# Nanobody Mutations Against a Putative Zinc-Binding Protein

The target, a putative zinc-binding protein from bacteria: MNVHSKSLPLIYSCSGCSSAAQMANYIAIQLDRRGDAEMSCIAGVGGNVKSLVRIAISGRPIIAIDGCSLQCVRSCLAKHYVTPTKHILGFVE

The starting nanobody binder, numbered sequentially along its chain: QVQLQESGGGLVQAGGSLRLSCAASGNTIYLLLMGWYRQAPGKEREFVAAIIEPGMTEYADSVKGRFTISRDNAKNTVYLQMNSLKPEDTAVYYCASLLGEYWGQGTQVTVSS

This is the structural model for those sequences.
Amino acid sequence: MNVHSKSLPLIYSCSGCSSAAQMANYIAIQLDRRGDAEMSCIAGVGGNVKSLVRIAISGRPIIAIDGCSLQCVRSCLAKHYVTPTKHILGFVE
Amino acid sequence: QVQLQESGGGLVQAGGSLRLSCAASGNTIYLLLMGWYRQAPGKEREFVAAIIEPGMTEYADSVKGRFTISRDNAKNTVYLQMNSLKPEDTAVYYCASLLGEYWGQGTQVTVSS
Repeated sequence: MNVHSKSLPLIYSCSGCSSAAQMANYIAIQLDRRGDAEMSCIAGVGGNVKSLVRIAISGRPIIAIDGCSLQCVRSCLAKHYVTPTKHILGFVE
Repeated sequence: QVQLQESGGGLVQAGGSLRLSCAASGNTIYLLLMGWYRQAPGKEREFVAAIIEPGMTEYADSVKGRFTISRDNAKNTVYLQMNSLKPEDTAVYYCASLLGEYWGQGTQVTVSS
């Protein structure tokens, strides 16, 4: 069981081999390492892993980074009725 | 908070080159993902390029091979080298901090035929 500060936002990034997806993942890791966000596993949310879904629906602020227009992060969260507080889509506004 | 100041815009003939600079200051967390956007009159703002570090860059298809984004972390400055410029590259170019949604005031680039 991972217990993190309730004041930190959660961060989720898309995965995959594209440069945009790799950039999204790198940013999420850096924010977690700096203590500015807590990175959690989007694959677990998409796969309905109970403990990871519980974190996603906890009410904490969420930063979602989708590297492309498919918006896999947003889709995984939406499956559980979660809307990110900030959504970065590709590298567009 | 973050402050962004673009410079280096101007008038250039088609086929020419221009280098834009973006001086950044403030909370360095928001400087991790930097980018360039552009907006031509009557058009929506469009993505041009983004950078985290050397080798970790992304470009719009319309500029791949012609534009190069780079950064100098010692100076907190981001650059956009624009080669083989075309009239359709004419726009106001904006430096952006994508994580913080901070924007510069923009610099005009005009490419004449």

Every complex structure here is computed, and so is every effect on binding; none is measured.

## The CDR loops and the target's helical face

Step 1. The starting nanobody is the first template, meaning the best design so far. It receives tryptophan in place of Thr28, valine in place of Ile29, phenylalanine in place of Leu32 and tyrosine in place of Ile51. Ile29 rests on the target's Leu31 and Asp36, and Leu32 on its Arg34; Thr28 and Ile51 graze its Arg34 and Met23, respectively. Is predicted binding better or worse?

Prediction: Worse, with no reliable binding pose. Three new aromatic rings may crowd the interface, but no single mutation can be blamed.

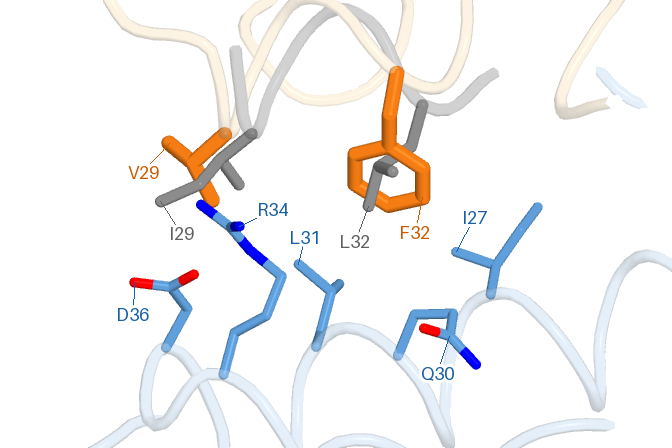
Phenylalanine in place of Leu32 and valine in place of Ile29 near the target's Leu31, Arg34 and Asp36, with old side chains gray, new ones orange and target residues blue. Each close-up shows one of several predicted models, with close polar atoms joined by dashes; a bond that most other predictions lack is treated as absent in the text.

Step 2. Binder Glu53 in CDR2 hydrogen-bonds to and lies against the target's Tyr26, while Leu99 in CDR3 touches the target's Ile27. With phenylalanine in place of Glu53 and tyrosine in place of Leu99, how does modelled binding compare?

Prediction: It is weaker than the template's, and the pose is uncertain. Phenylalanine cannot keep that hydrogen bond, and tyrosine may fit poorly at 99.

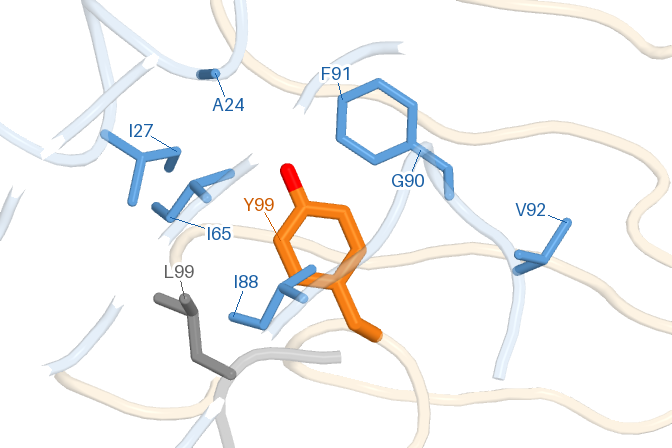
Tyrosine in place of Leu99, laid onto the template's pose near the target's Ile27, Ile88 and Phe91.

## CDR2 beside the target's Met23 and Phe91

Step 3. Ala50 and Glu58 of CDR2 both touch the target's Phe91, and Glu58 hydrogen-bonds to its Ser19. Do valine in place of Ala50 and arginine in place of Glu58 affect predicted binding?

Prediction: They don't appear to, so the template stays. Arg58 keeps the Ser19 bond and reaches the target's Ala20, Met23 and Val92, but Val50 only brushes Met23 and Phe91. Binder Glu53 gains a salt bridge to the target's Arg34, which Leu32 leaves. Gains and losses may cancel.

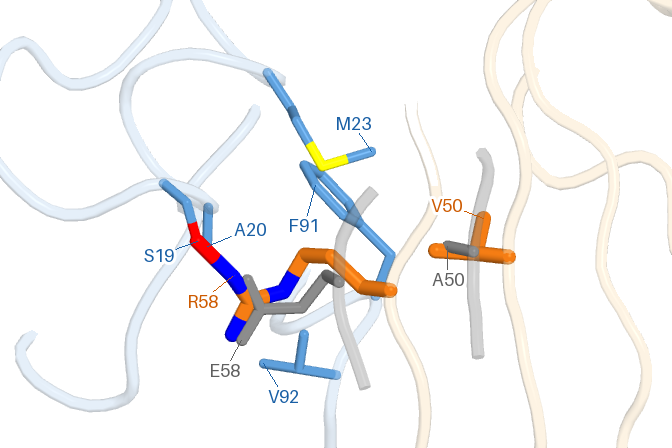
Arginine in place of Glu58 and valine in place of Ala50 near the target's Ser19, Met23 and Phe91.

Step 4. Assume only asparagine in place of Glu58, the binder residue touching the target's Ser19 and Phe91. Is binding predicted to drop?

Prediction: No, it is predicted to rise, and this becomes the template. Asn58 hydrogen-bonds to the backbone of Phe91, while the binder's framework Tyr37 now meets the target's Gly90 and bonds to its backbone. A short, neutral amide probably lets this target loop settle against the nanobody.

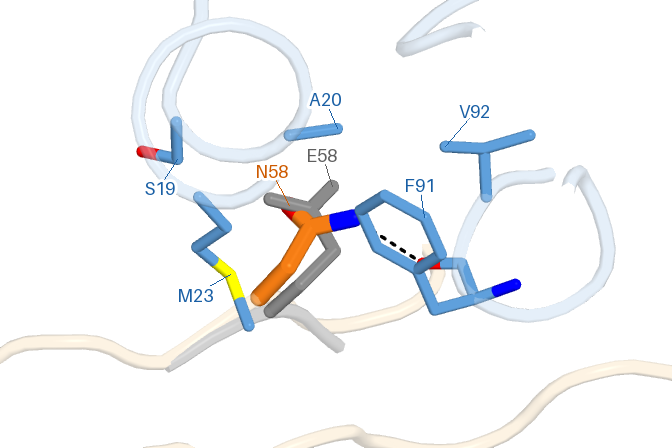
Asparagine in place of Glu58 near the target's Ser19, Phe91 and Val92.

Step 5. Ile51 of CDR2 only skims the target's Met23. Does threonine in place of Ile51 leave predicted binding better or worse?

Prediction: Worse. Thr51 has no consistent target contact, and so small a change hardly explains the result. Position 51 usually faces a nanobody's core, so isoleucine may support CDR2 from within.

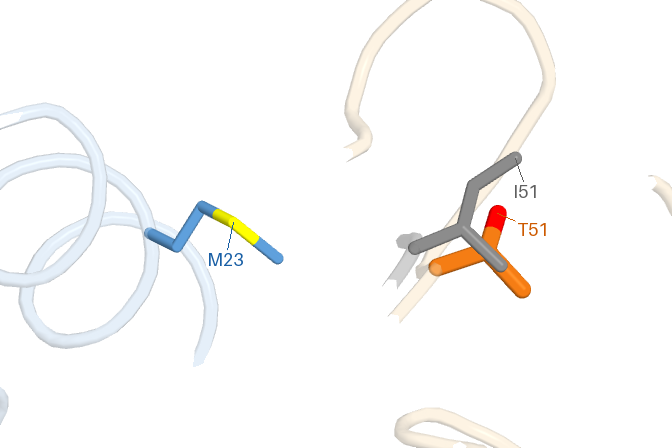
Threonine in place of Ile51 near the target's Met23.

## The hydrophobic surface around the target's Ile27

Step 6. Binder Leu32 lightly touches the target's Ile27, Leu31 and Arg34. Leu99 leans on Ile27, and its backbone hydrogen-bonds to the target's Lys86. How does modelled binding compare with arginine in place of Leu32 and histidine in place of Leu99?

Prediction: It is far weaker, and no dependable pose emerges. Both mutations put polar groups near hydrophobic surface, and Arg32 may also repel the target's Arg34.

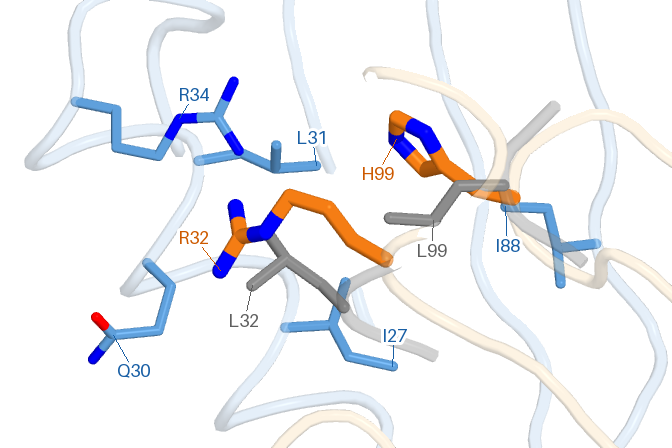
Histidine in place of Leu99 and arginine in place of Leu32 near the target's Ile27, Arg34 and Ile88.

Step 7. Does phenylalanine in place of Leu99, the binder's contact with the target's Ile27 and Lys86, affect predicted binding on its own?

Prediction: It seems to: binding weakens. Phe99 sits against the target's Ile88 instead, and binder Tyr37 loses its packing on Gly90, as Asn58 loses its bond to Phe91. The ring probably shifts the target's loop out of register, so being hydrophobic is not enough here.

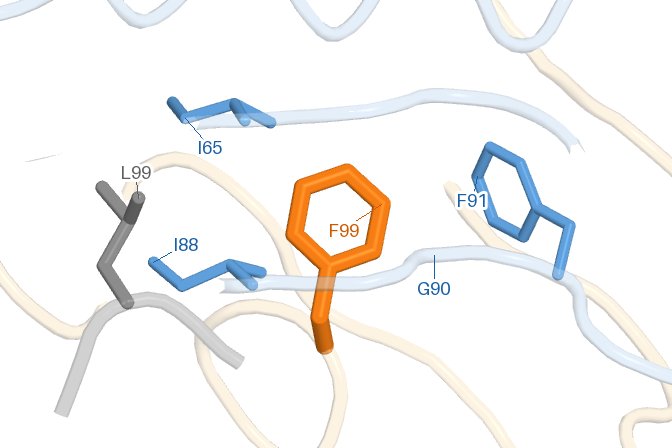
Phenylalanine in place of Leu99 near the target's Ile88, Gly90 and Phe91, with the earlier binder laid onto the new pose.

Step 8. In CDR2, Ile52 covers the target's Met23, Tyr26 and Ile27, and Met56 touches the first two. Given phenylalanine in place of Ile52 and valine in place of Met56, is binding expected to drop?

Prediction: Yes. Val56 keeps both partners, but Phe52 trades Met23 for the target's Gln30. Despite new contacts with the target's Ile88 and Gly90, binder Leu33 and Leu98 come off Phe91, and Leu99 off Ile27. The larger ring may displace the helix, though the two mutations are not separated.

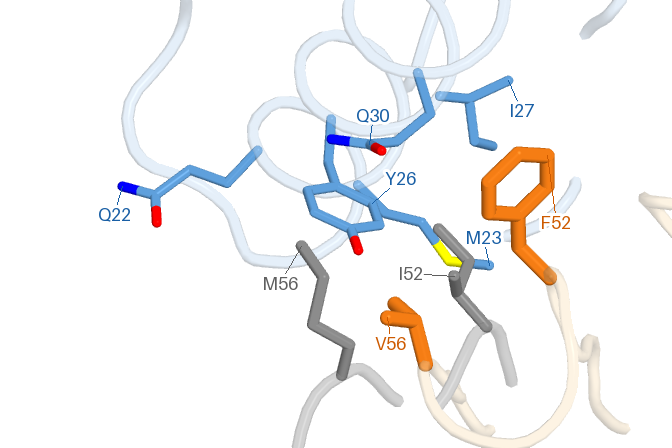
Phenylalanine in place of Ile52 and valine in place of Met56 near the target's Met23, Tyr26, Ile27 and Gln30.

Step 9. Binder Ile52 sits on the target's Met23, Tyr26 and Ile27, and Leu98 of CDR3 on its Phe91. Do leucine in place of Ile52 and tryptophan in place of Leu98 make predicted binding better or worse?

Prediction: Much worse, with the complex left ill-defined. Tryptophan may be too large beside Phe91, and leucine branches differently from isoleucine; either could matter.

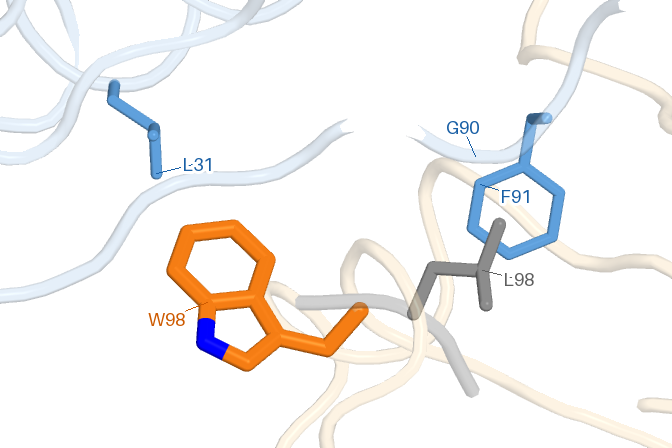
Tryptophan in place of Leu98 near the target's Leu31, Gly90 and Phe91.

Step 10. The binder receives tyrosine in place of Leu32, glutamine in place of Leu98, alanine in place of Gly100 and aspartate in place of Glu101. Leu32 grazes the target's Ile27, Leu31 and Arg34, Leu98 meets its Phe91, and the other two brush its Lys86. How does modelled binding compare?

Prediction: It is far weaker, and the binder cannot be placed with confidence. A polar glutamine beside Phe91 is one plausible cause among the four mutations.

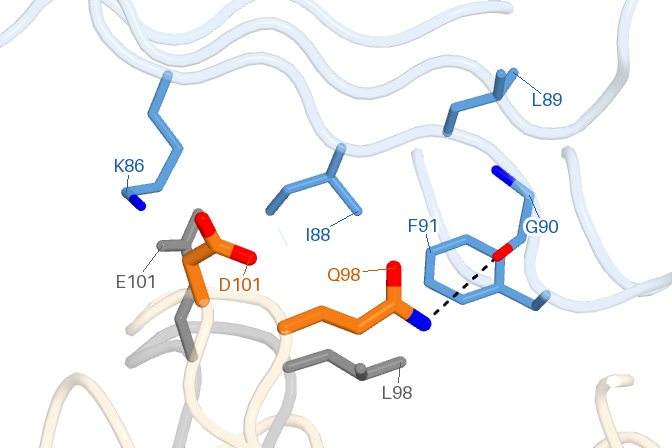
Glutamine in place of Leu98 and aspartate in place of Glu101 near the target's Lys86, Ile88 and Phe91.

Step 11. Binder Ile52 contacts the target's Met23, Tyr26 and Ile27, while Asn58 bonds to the backbone of its Phe91. Do leucine in place of Ile52 and valine in place of Asn58 affect predicted binding?

Prediction: They seem to: binding weakens sharply, leaving no trustworthy pose. Valine's side chain cannot hydrogen-bond. Leu52 also appears in step 9, which makes it suspect, though it is never tested alone.

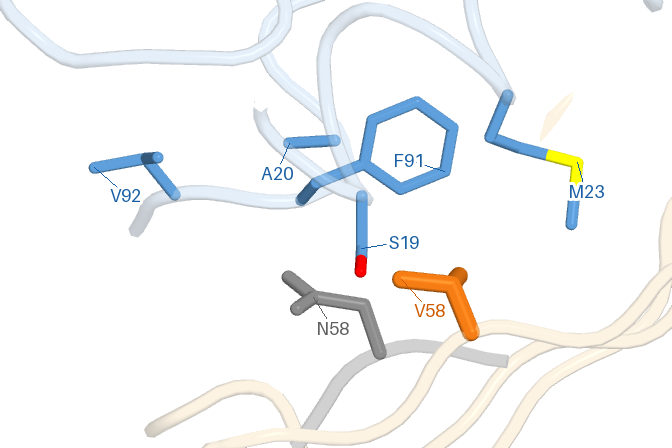
Valine in place of Asn58 near the target's Met23, Phe91 and Val92.

Step 12. Binder Leu31 in CDR1 has no lasting target contact, whereas Asn58 holds the backbone of the target's Phe91. With arginine in place of Leu31 and lysine in place of Asn58, is binding predicted to drop?

Prediction: Yes, steeply, and the pose is unresolved. Losing the short amide may contribute. Positive charge at 58 is an incomplete explanation, since the arginine variant in step 3 keeps its pose.

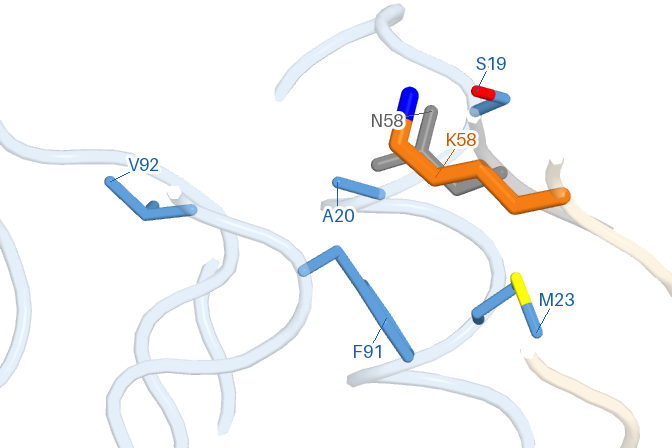
Lysine in place of Asn58 near the target's Ser19, Met23 and Phe91.

Step 13. Binder Ile52 lies against the target's Met23, Tyr26 and Ile27, and Gly100 just reaches its Lys86. Is predicted binding better or worse with lysine in place of Ile52 and tryptophan in place of Gly100?

Prediction: Far worse, with no credible docking arrangement. Burying a charge on that hydrophobic patch is probably costly, and tryptophan may restrict a CDR3 shape that glycine allows.

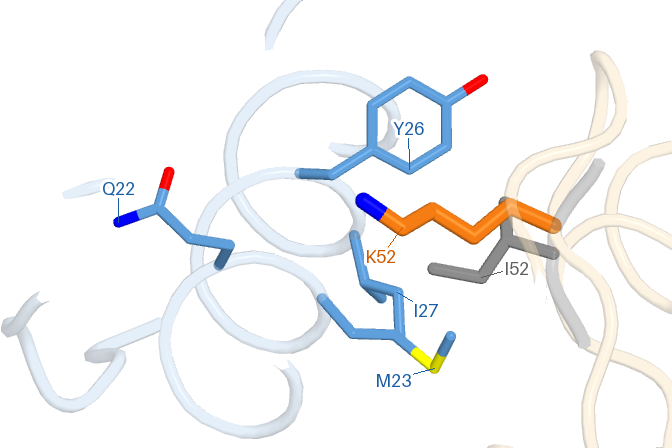
Lysine in place of Ile52 near the target's Met23, Tyr26 and Ile27.

Step 14. Leu33 of CDR1 touches both the target's Ile27 and its Phe91. How does modelled binding compare with tyrosine in place of Leu33?

Prediction: It is much weaker, and this mutation alone leaves the pose in doubt. The space between the target's helix and loop probably cannot accept a large ring with a polar tip.

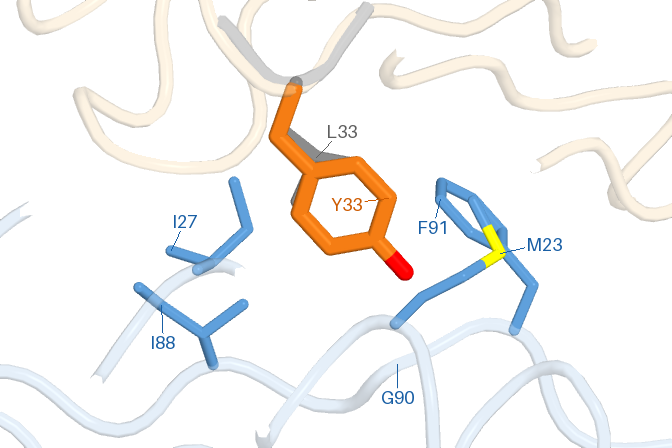
Tyrosine in place of Leu33 near the target's Ile27, Ile88 and Phe91.

Step 15. Do valine in place of Ile52, which covers the target's Met23, Tyr26 and Ile27, and isoleucine in place of Leu98, which meets its Phe91, affect predicted binding?

Prediction: They seem to: binding improves, and both enter the template. Each keeps the same partners, so the contacts do not explain the gain. Compact side chains branching next to the backbone may fit more snugly, but the credit belongs to the pair.

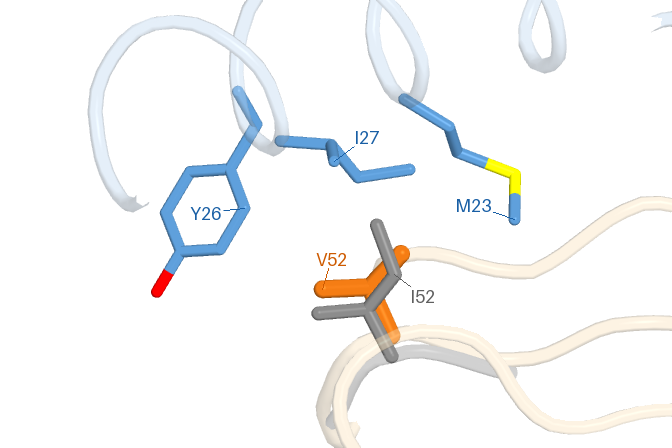
Valine in place of Ile52 near the target's Met23, Tyr26 and Ile27.

Step 16. Assume phenylalanine in place of Leu32, serine in place of Met56, tryptophan in place of Ile98 and methionine in place of Leu99. On the target, Leu32 skims Ile27 and Gln30, Met56 touches Met23 and Tyr26, Ile98 meets Phe91, and Leu99 contacts Ile27, Ile88 and Lys86. Is binding predicted to drop?

Prediction: Yes, greatly, with no convincing pose. Serine offers little hydrophobic surface, and Trp98 may crowd Phe91, as suspected in step 9. The individual effects remain unknown.

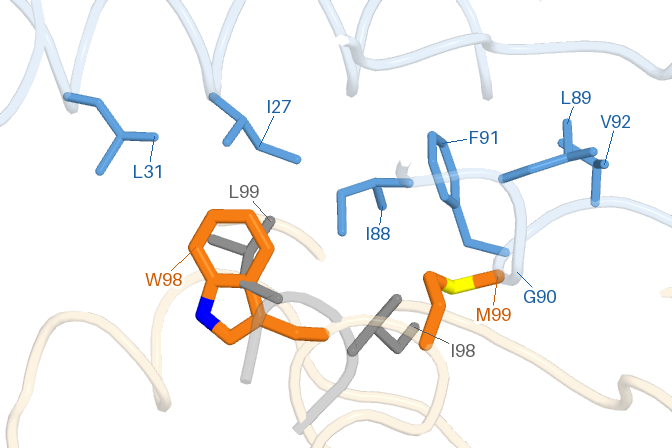
Methionine in place of Leu99 and tryptophan in place of Ile98, laid onto the template's pose near the target's Ile27, Ile88 and Phe91.

## The rim along the target's Tyr26 and Asp36

Step 17. In CDR2, Pro54 makes no steady target contact, and Thr57 brushes the target's Ser19 and Met23. Do glycine in place of Pro54 and serine in place of Thr57 leave predicted binding better or worse?

Prediction: Better, and both are carried forward. The Gly54 backbone hydrogen-bonds to the target's Tyr26, while Ser57 keeps the same light contacts. Binder Leu32, Met56 and Asn58 gain packing on the target's Gln30, Gln22 and Met23, respectively. Removing proline's rigid ring may let CDR2 follow the helix more closely, although serine could contribute.

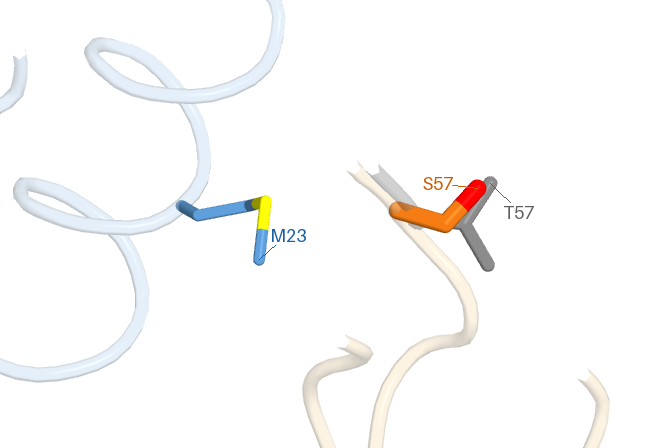
Serine in place of Thr57 near the target's Met23.

Step 18. The binder receives serine in place of each of Thr28, Ile29 and Gly54, and leucine in place of Tyr30. Thr28 grazes the target's Arg34, Ile29 rests on its Leu31 and Asp36, Gly54 bonds to its Tyr26, and Tyr30 has no consistent partner. How does modelled binding compare?

Prediction: It is tighter, and all four join the template. Ser29 hydrogen-bonds to Asp36 and Ser54 lies against Tyr26, while positions 28 and 30 stay peripheral. Binder Glu101 now packs against the target's Lys86, though Glu53 loses its Tyr26 bond. A hydroxyl plausibly suits Asp36 better than a hydrocarbon does, but that mutation is not isolated.

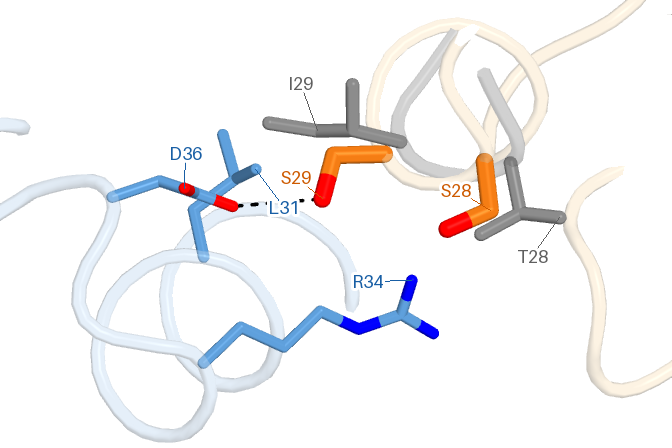
Serine in place of both Ile29 and Thr28 near the target's Leu31, Arg34 and Asp36.

Step 19. Met56 of CDR2 stretches across the target's Gln22, Met23 and Tyr26. Does tyrosine in place of Met56 affect predicted binding?

Prediction: It seems to: binding weakens, so methionine stays. Tyr56 retains only Met23. A rigid ring probably follows the helix surface less well than a long, flexible chain.

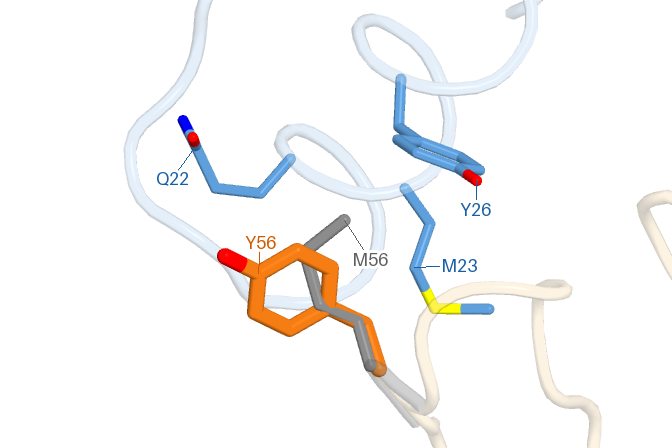
Tyrosine in place of Met56 near the target's Gln22, Met23 and Tyr26.

## What this target wants from a binder

The best design carries the mutations of steps 4, 15, 17 and 18. It has a confidently modelled interface and is predicted to bind far better than the starting nanobody.

Its sequence: QVQLQESGGGLVQAGGSLRLSCAASGNSSLLLLMGWYRQAPGKEREFVAAIVESGMSNYADSVKGRFTISRDNAKNTVYLQMNSLKPEDTAVYYCASILGEYWGQGTQVTVSS

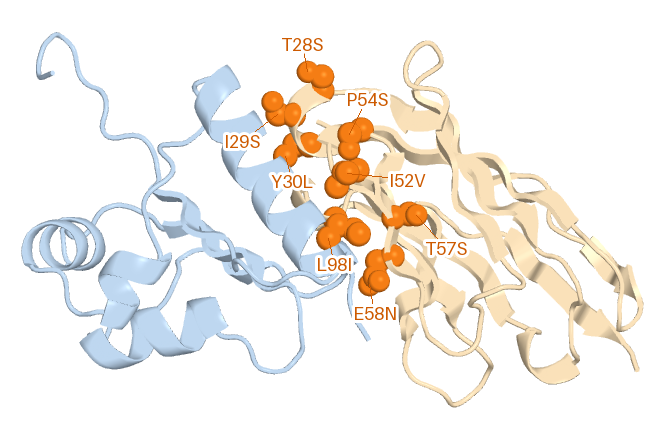
The whole final complex, with the target pale blue, the binder pale orange and side chains that differ from the start shown as orange spheres.

The predictions favor modestly sized aliphatic side chains at the center. Binder Leu33, Val52 and Leu99 surround the target's Ile27, and flexible Met56 extends this cover along the helix. Leu33, Phe47 and Ala50 enclose the target's Phe91, while Ile98 is favored together with Val52.

Around that center, they favor well-placed polar groups. Binder Asn58 and Tyr37 bond to the backbone of the target's Phe91 and Gly90, Ser29 bonds to its Asp36, and Glu53 forms a salt bridge with its Arg34. Small residues at binder positions 54 and 57 also feature, though introduced only in combinations. One possible liability remains untested: binder Asp61 lies near the target's like-charged Glu93.

The clearest things to avoid, each predicted to weaken binding on its own, are tyrosine at binder position 33 or 56, phenylalanine at 99 and threonine at 51. Combined mutations also argue, less firmly, against leucine, phenylalanine or lysine at 52, tryptophan or glutamine at 98, and aromatic or positively charged residues at 32.